User: The binder covers a mostly helical surface of a bacterial acyl-CoA thioesterase: a helix near the C-terminus, the tail after it, the end of a neighbouring helix and a bit of the N-terminus.

The target sequence is: MAGSVETYRGVAYPWLCDSMGHMNTQFYAMLFDGAGFHFLAMIAPYSELAPRRLGWADVRQTTEYKHEVRGGSLLVITTRLLKVGTSSVTYLHEMRNAESGVLHSTSELVTVLFDLDARKAAPLDAAARARASTLLA

The starting nanobody is: QVQLQESGGGLVQAGGSLRLSCAASGYRVDTYTNGWYRQAPGKEREFVAAIRTSGATNYADSVKGRFTISRDNAKNTVYLQMNSLKPEDTAVYYCAAIDYRSGGKLYWGQGTQVTVSS

Predicted starting complex, target first:
Amino acid sequence: MAGSVETYRGVAYPWLCDSMGHMNTQFYAMLFDGAGFHFLAMIAPYSELAPRRLGWADVRQTTEYKHEVRGGSLLVITTRLLKVGTSSVTYLHEMRNAESGVLHSTSELVTVLFDLDARKAAPLDAAARARASTLLA
Amino acid sequence: QVQLQESGGGLVQAGGSLRLSCAASGYRVDTYTNGWYRQAPGKEREFVAAIRTSGATNYADSVKGRFTISRDNAKNTVYLQMNSLKPEDTAVYYCAAIDYRSGGKLYWGQGTQVTVSS
Repeated sequence: MAGSVETYRGVAYPWLCDSMGHMNTQFYAMLFDGAGFHFLAMIAPYSELAPRRLGWADVRQTTEYKHEVRGGSLLVITTRLLKVGTSSVTYLHEMRNAESGVLHSTSELVTVLFDLDARKAAPLDAAARARASTLLA
Repeated sequence: QVQLQESGGGLVQAGGSLRLSCAASGYRVDTYTNGWYRQAPGKEREFVAAIRTSGATNYADSVKGRFTISRDNAKNTVYLQMNSLKPEDTAVYYCAAIDYRSGGKLYWGQGTQVTVSS
């Protein structure tokens, strides 16, 4: 899909699955979290944020489960930027079976850039806004 | 070292067309995200168009349908074809490159002036 980038590729290993051979919902959350780390770094790299005492903080997440993931499935997550605010970004993850294309789950997040010392939201700088612009759908 | 050199700017009448070029060195244009931005006097620099490593493109709403970003990997050059130009397209246009594999380093060209007369 135009505007989407790949943020995760992996396998639904047996230890992520329940006794019926289906991936547990807590591991969907784990994989989306990893995809989010990779995606947010594309907007503002952690190497640039850490010296400035800034970080990303999630404020809202909505997850939909559409089709069960069987153990052994090959998975891909793509991420699409939906909105850029003053201090926040809104983005959508889509988890698909890498072979069949079946959409297993979606997760939409709102995440803020956060000043760790002041303990409040911080505005995106010009570089972050420029990077985000190349990612908008 | 990454270097970006824009060319092709100039004066054009409203309704006309212009093609900007960005000659890249120090990297291959299909390995970075490449984009065009513009800045009018007294305004903030704004996004125009981007082409990602996959070849996927995206555009600012104000230029959709009129501008086309493309690249020529053999010439290591990125283009912006601007059609149906309007006076509000008048700005300095900057080429940019973003290396997402090396922490999102952002590189800029020197800019080229585009002036659209009514």

How should I read the comparisons?

Reply: Every structure and every effect on binding here is computed, not measured. Each mutant is built on the best design so far, called the reference, and compared with it. Numbering is sequential along each chain, rather than following an antibody scheme. Substitutions are always in the binder.

User: Ile98 in CDR3 rests against the target's Arg131 and Thr134. What does Ile98Trp do?

Reply: The predicted effect is strongly negative, and no reliable binding pose emerges. The large indole ring probably cannot fit so close to the helix.

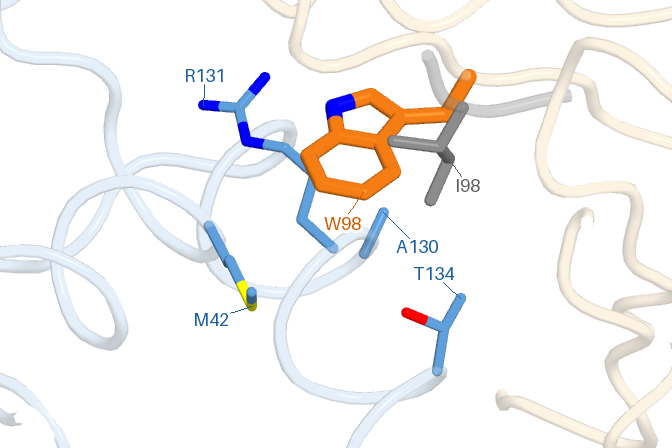
Ile98Trp near Arg131 and Thr134, with the old side chain gray, the new one orange and target residues blue. Dashes in these pictures mark polar contacts in a single prediction; the discussion ignores those that don't recur across predictions.

User: Tyr100, also in CDR3, touches the target's Met42 and hydrogen-bonds to Thr134 and the backbone of Arg131. What about Tyr100Trp?

Reply: Predicted affinity is essentially unchanged, so the reference stays. Trp100 lies against Met42, Arg131 and Leu135 without those hydrogen bonds, and the binder's Leu106 gains contact with the target's Ala130. Broader nonpolar contact may make up for the lost bonds.

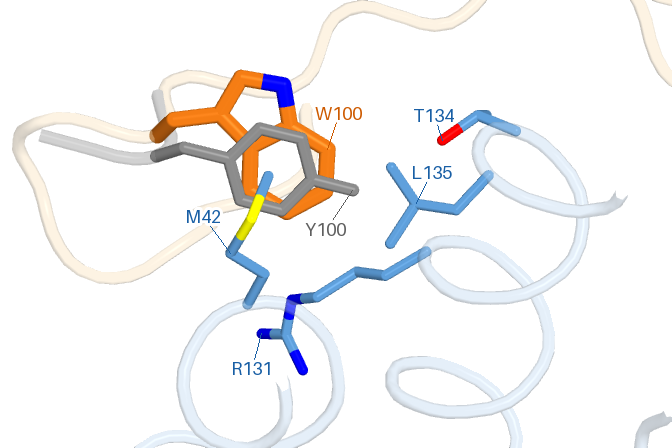
Tyr100Trp among the target's Met42, Arg131, Thr134 and Leu135.

User: Suppose Arg52Tyr, Tyr100Glu and Gly103Leu come together. Arg52 in CDR2 touches the target's Gly3 and hydrogen-bonds to the Thr134 backbone, while Gly103 in CDR3 only grazes the target's Pro45.

Reply: Predicted affinity is far lower, and the model cannot place the binder with confidence. A carboxylate beside nonpolar Met42 is one plausible cause, but the three substitutions cannot be separated here.

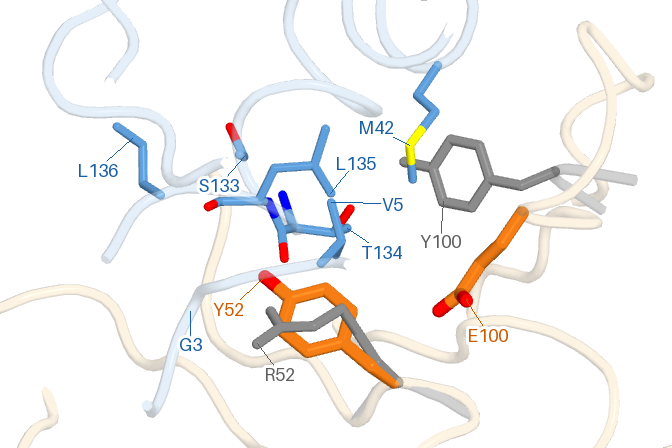
Arg52Tyr and Tyr100Glu laid onto the earlier pose, near the target's Gly3, Met42 and Thr134.

User: Ala50 in CDR2 sits against the target's Thr134. How does Ala50Leu fare?

Reply: It has a large negative predicted effect, with no dependable pose. Alanine's methyl group already reaches Thr134, so leucine probably pushes the helix away.

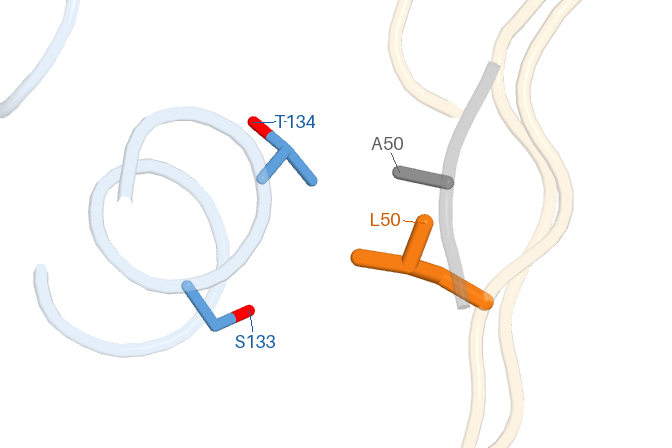
Ala50Leu beside the target's Ser133 and Thr134.

User: And Arg52Tyr alone, changing the residue that meets Gly3 and the Thr134 backbone?

Reply: Predicted affinity is much lower, and the binding mode becomes uncertain. Backbone carbonyls at the end of a helix lack partners within it, which suits arginine's flexible reach and hydrogen-bond donors. A rigid tyrosine likely cannot do the same job.

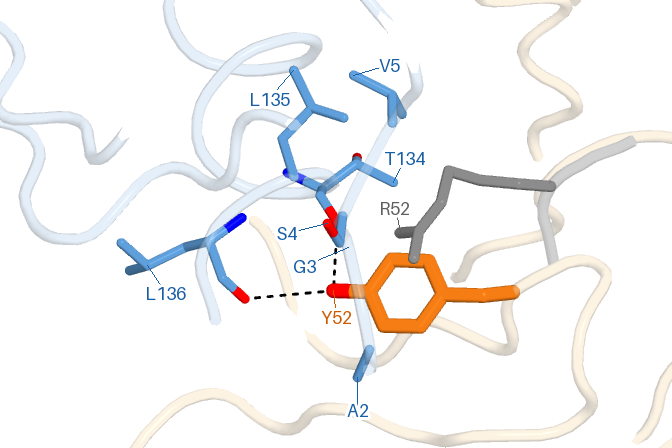
Arg52Tyr near the target's Gly3, Thr134 and Leu136.

User: Take Ile98Leu, Tyr100Leu and Leu106Ser together, all in CDR3. Ile98 and Tyr100 meet the target around Arg131 and Thr134, and Leu106 touches its Ala127.

Reply: The predicted effect is heavily negative, with no trustworthy complex. Reshaping one side chain, removing a ring and trimming a nonpolar contact could each loosen the loop's fit, and this mutant does not show which matters.

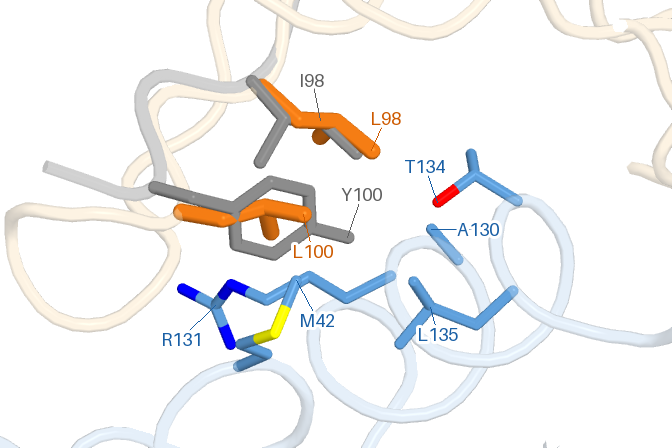
Tyr100Leu and Ile98Leu laid onto the earlier pose, near the target's Met42, Arg131 and Thr134.

User: Tyr32 in CDR1 has no persistent contact with the target. What happens with Tyr32Phe?

Reply: The predicted effect is positive, and this mutant becomes the reference. Phe32 makes no lasting target contact either, so the contacts do not explain the gain. Removing the hydroxyl might change how the binder's loops settle.

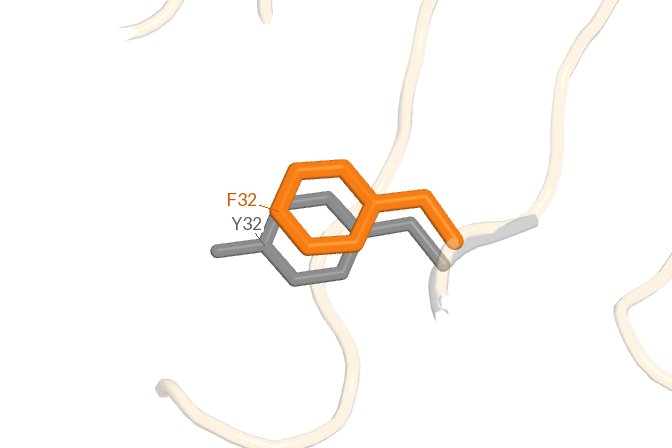
Tyr32Phe, with no target residue close enough to be drawn.

User: With Phe32 in place, Arg52 still meets the target's Gly3 and Thr134 backbone. What does Arg52Tyr do on this background?

Reply: Once more, predicted affinity is far lower and no convincing pose forms. Phe32 apparently does not compensate for losing the arginine.

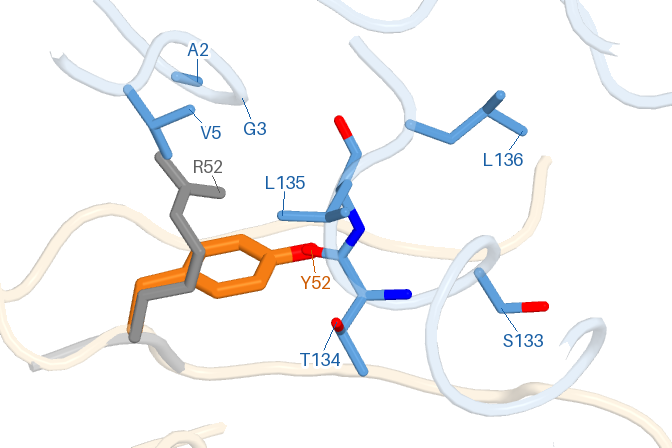
Arg52Tyr laid onto the earlier pose, near the target's Gly3, Thr134 and Leu136.

User: In the current reference, Tyr100 touches the target's Met42 and now hydrogen-bonds to its backbone. How about Tyr100Asn?

Reply: That gives a large negative predicted effect and leaves the pose unresolved. Asparagine can form hydrogen bonds, but it is probably too short and polar to replace a ring against methionine.

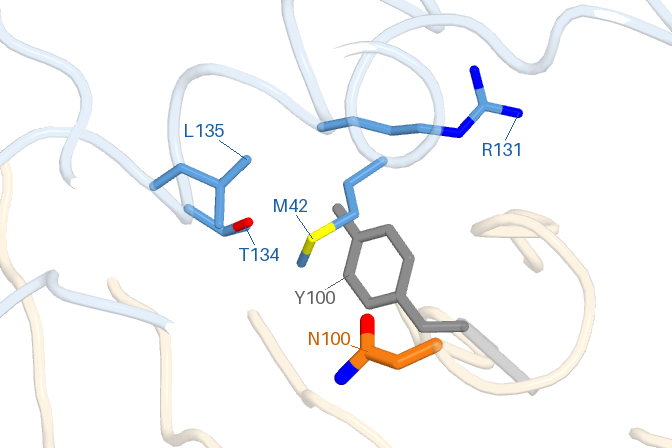
Tyr100Asn near the target's Met42, Arg131 and Leu135.

User: Ile98 now touches just Arg131 on the target. What comes of Ile98Leu by itself?

Reply: Predicted affinity ends up much lower, without a credible pose. Leucine matches isoleucine in size but branches one carbon farther from the backbone, which suggests that shape matters here. This substitution could also account for the earlier triple mutant that contains it.

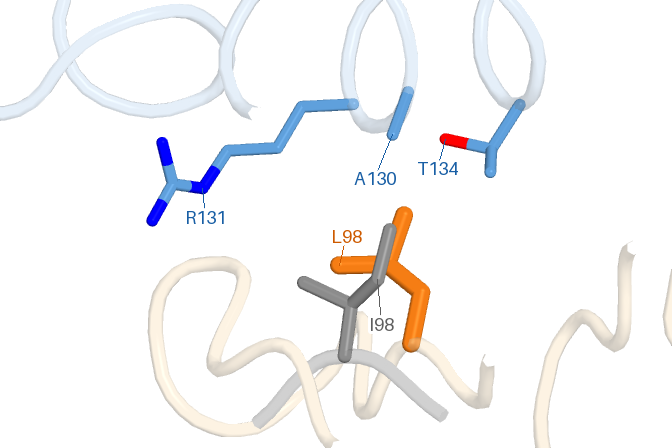
Ile98Leu beside the target's Ala130, Arg131 and Thr134.

User: What if Tyr100Met replaces the ring that touches Met42 and bonds to its backbone?

Reply: The predicted effect is strongly negative. Met100 does contact the target's Met42 and Leu135, but the hydrogen bond is gone. Since tryptophan is tolerated without hydrogen bonds, the likelier problem is the loss of a broad, rigid aromatic face.

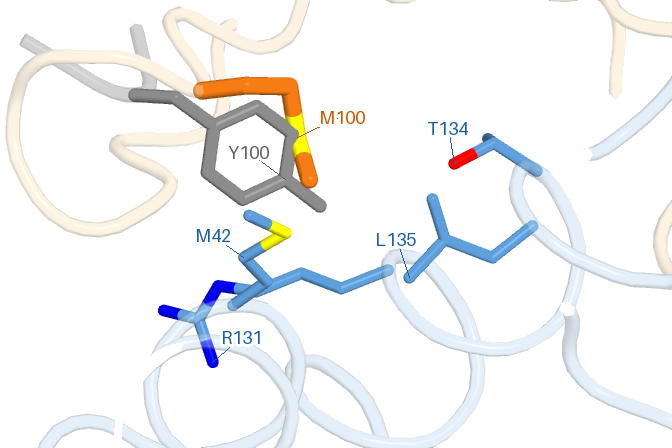
Tyr100Met among the target's Met42, Arg131 and Leu135.

User: How does Ile98Val compare, at that contact with Arg131?

Reply: Predicted affinity is far lower, and the binder has no well-defined placement. Valine keeps isoleucine's branching but is one carbon shorter. Together with leucine and tryptophan, it suggests that this spot needs both the length and the shape of isoleucine.

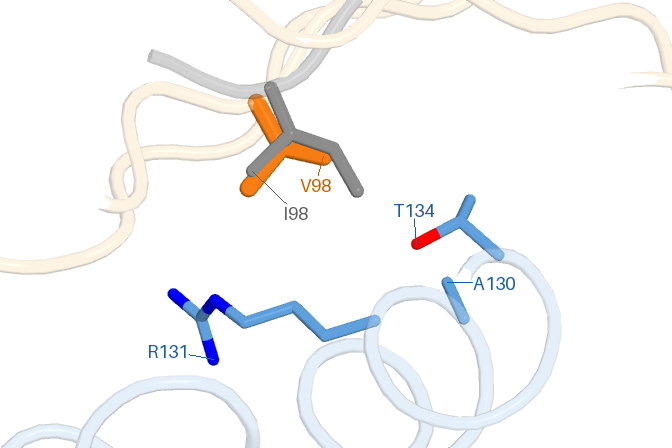
Ile98Val beside the target's Ala130, Arg131 and Thr134.

User: Gly104 in CDR3 hydrogen-bonds through its backbone to the target's Arg131. What is the result of Gly104Ala?

Reply: Predicted affinity is higher, so Ala104 joins Phe32 in the reference. The hydrogen bond stays, and the alanine adds contact with the target's Pro45 and Arg131. Its methyl group probably fills a small gap and may also steady the loop.

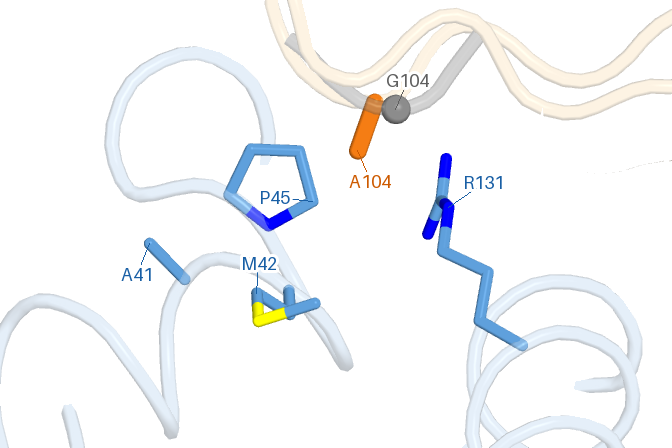
Gly104Ala near the target's Met42, Pro45 and Arg131.

User: Consider Ala56Ser, Tyr100Phe and Leu106Ile together. Ala56 in CDR2 has no regular target contact, Tyr100 touches Met42 and bonds to its backbone, and Leu106 touches Ala127.

Reply: The predicted effect is positive, and all three are carried forward. Phe100 nestles against the target's Met42, Arg131 and Leu135, Ile106 reaches Arg131 as well as Ala127, and Ser56 just brushes Ala2 and Gly3.

Elsewhere, the binder's Arg52 gains a hydrogen bond to the Leu136 backbone, its Ala104 trades Pro45 for Met42, and its Asn58 loses contact with Thr134. A closer nonpolar fit around Arg131 may explain the gain, but no single substitution can be credited.

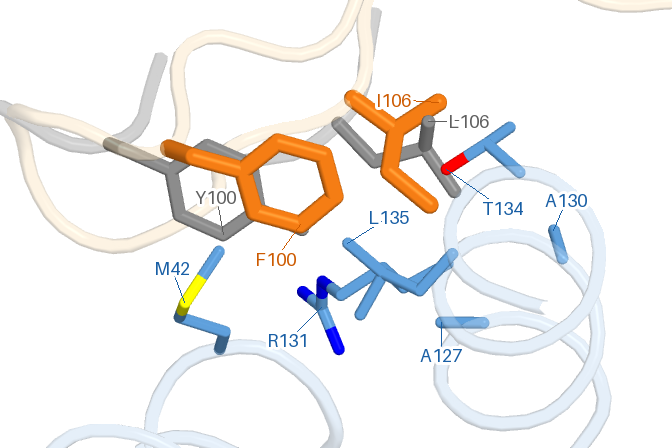
Tyr100Phe and Leu106Ile near the target's Met42, Ala127, Arg131 and Leu135.

User: Asp30 in CDR1 makes no consistent contact with the target. What does Asp30Ser do?

Reply: The predicted effect is about neutral, and the reference keeps Asp30. Ser30 also stays clear of the target, so the charge here seems to matter little.

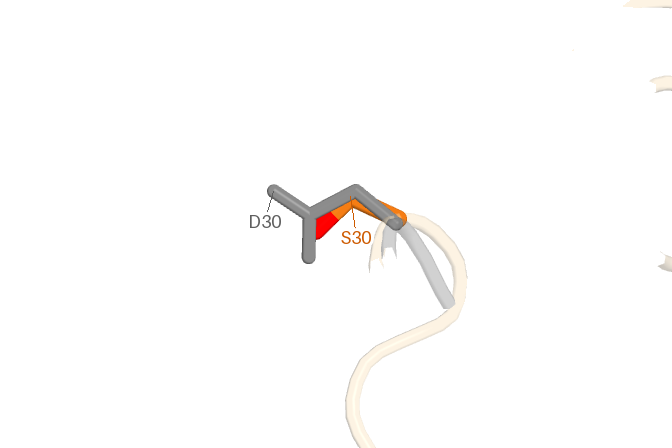
Asp30Ser, with no target residue near enough to be drawn.

User: Arg52 now touches the target's Gly3 and hydrogen-bonds to the backbones of Thr134 and Leu136. What about Arg52Met?

Reply: Predicted affinity is lower, so Arg52 stays. Met52 only skims Thr134 and Leu135, though the binder's Asn58 picks up a hydrogen bond to the Thr134 backbone. Methionine is long and flexible, but its side chain cannot donate hydrogen bonds, which likely explains the loss.

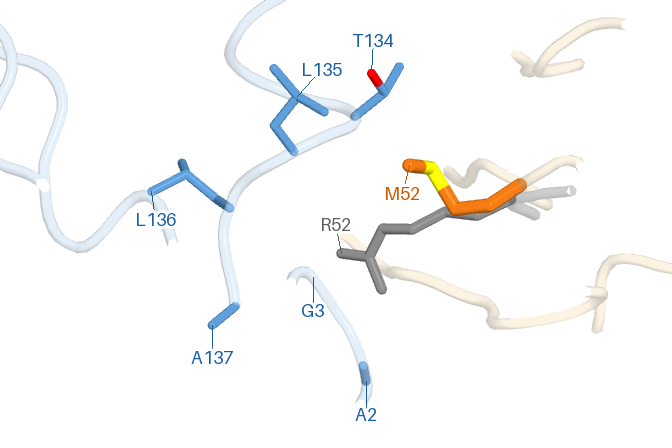
Arg52Met near the target's Gly3, Thr134, Leu135 and Leu136.

User: Which design is best overall?

Reply: It is the one carrying Tyr32Phe, Ala56Ser, Tyr100Phe, Gly104Ala and Leu106Ile. Its predicted affinity is much higher than that of the starting nanobody, and its interface is modelled with confidence.

Its sequence is: QVQLQESGGGLVQAGGSLRLSCAASGYRVDTFTNGWYRQAPGKEREFVAAIRTSGSTNYADSVKGRFTISRDNAKNTVYLQMNSLKPEDTAVYYCAAIDFRSGAKIYWGQGTQVTVSS

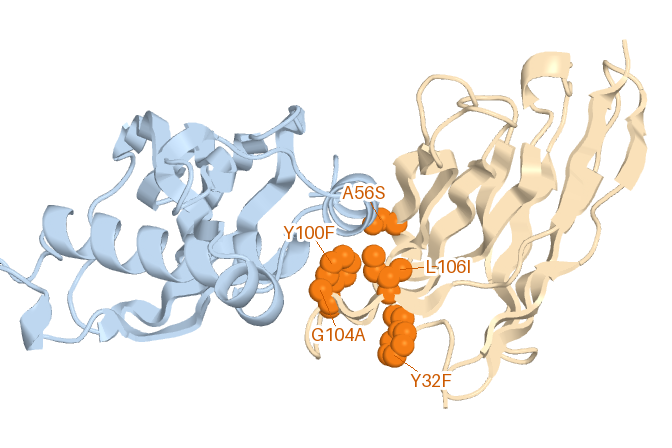
The whole final complex, with the target pale blue, the binder pale orange and the side chains that differ from the start as orange spheres.

User: What does this target want from a binder?

Reply: The predictions favor a close fit along the target's helix from Ala127 to Leu135, with hydrogen bonds to the backbone at its end. On the binder, that means isoleucine at 98 against Arg131, an aromatic ring at 100 against Met42 and Leu135, a small residue at 50 against Thr134, and arginine at 52 for the backbones of Thr134 and Leu136. Alanine is preferred to glycine at 104, and phenylalanine to tyrosine at 32, although that position lies off the interface. Ser56, Phe100 and Ile106 are supported only as a set.

The binder's Thr33, Tyr37, Phe47, Asn58 and Trp108 complete the contact with Ala130, Ser133, Thr134 and Leu136, but their preferences are untested. The predictions argue against extra bulk at 50, even conservative substitutions at 98, non-aromatic side chains at 100, and giving up arginine's hydrogen bonds at 52.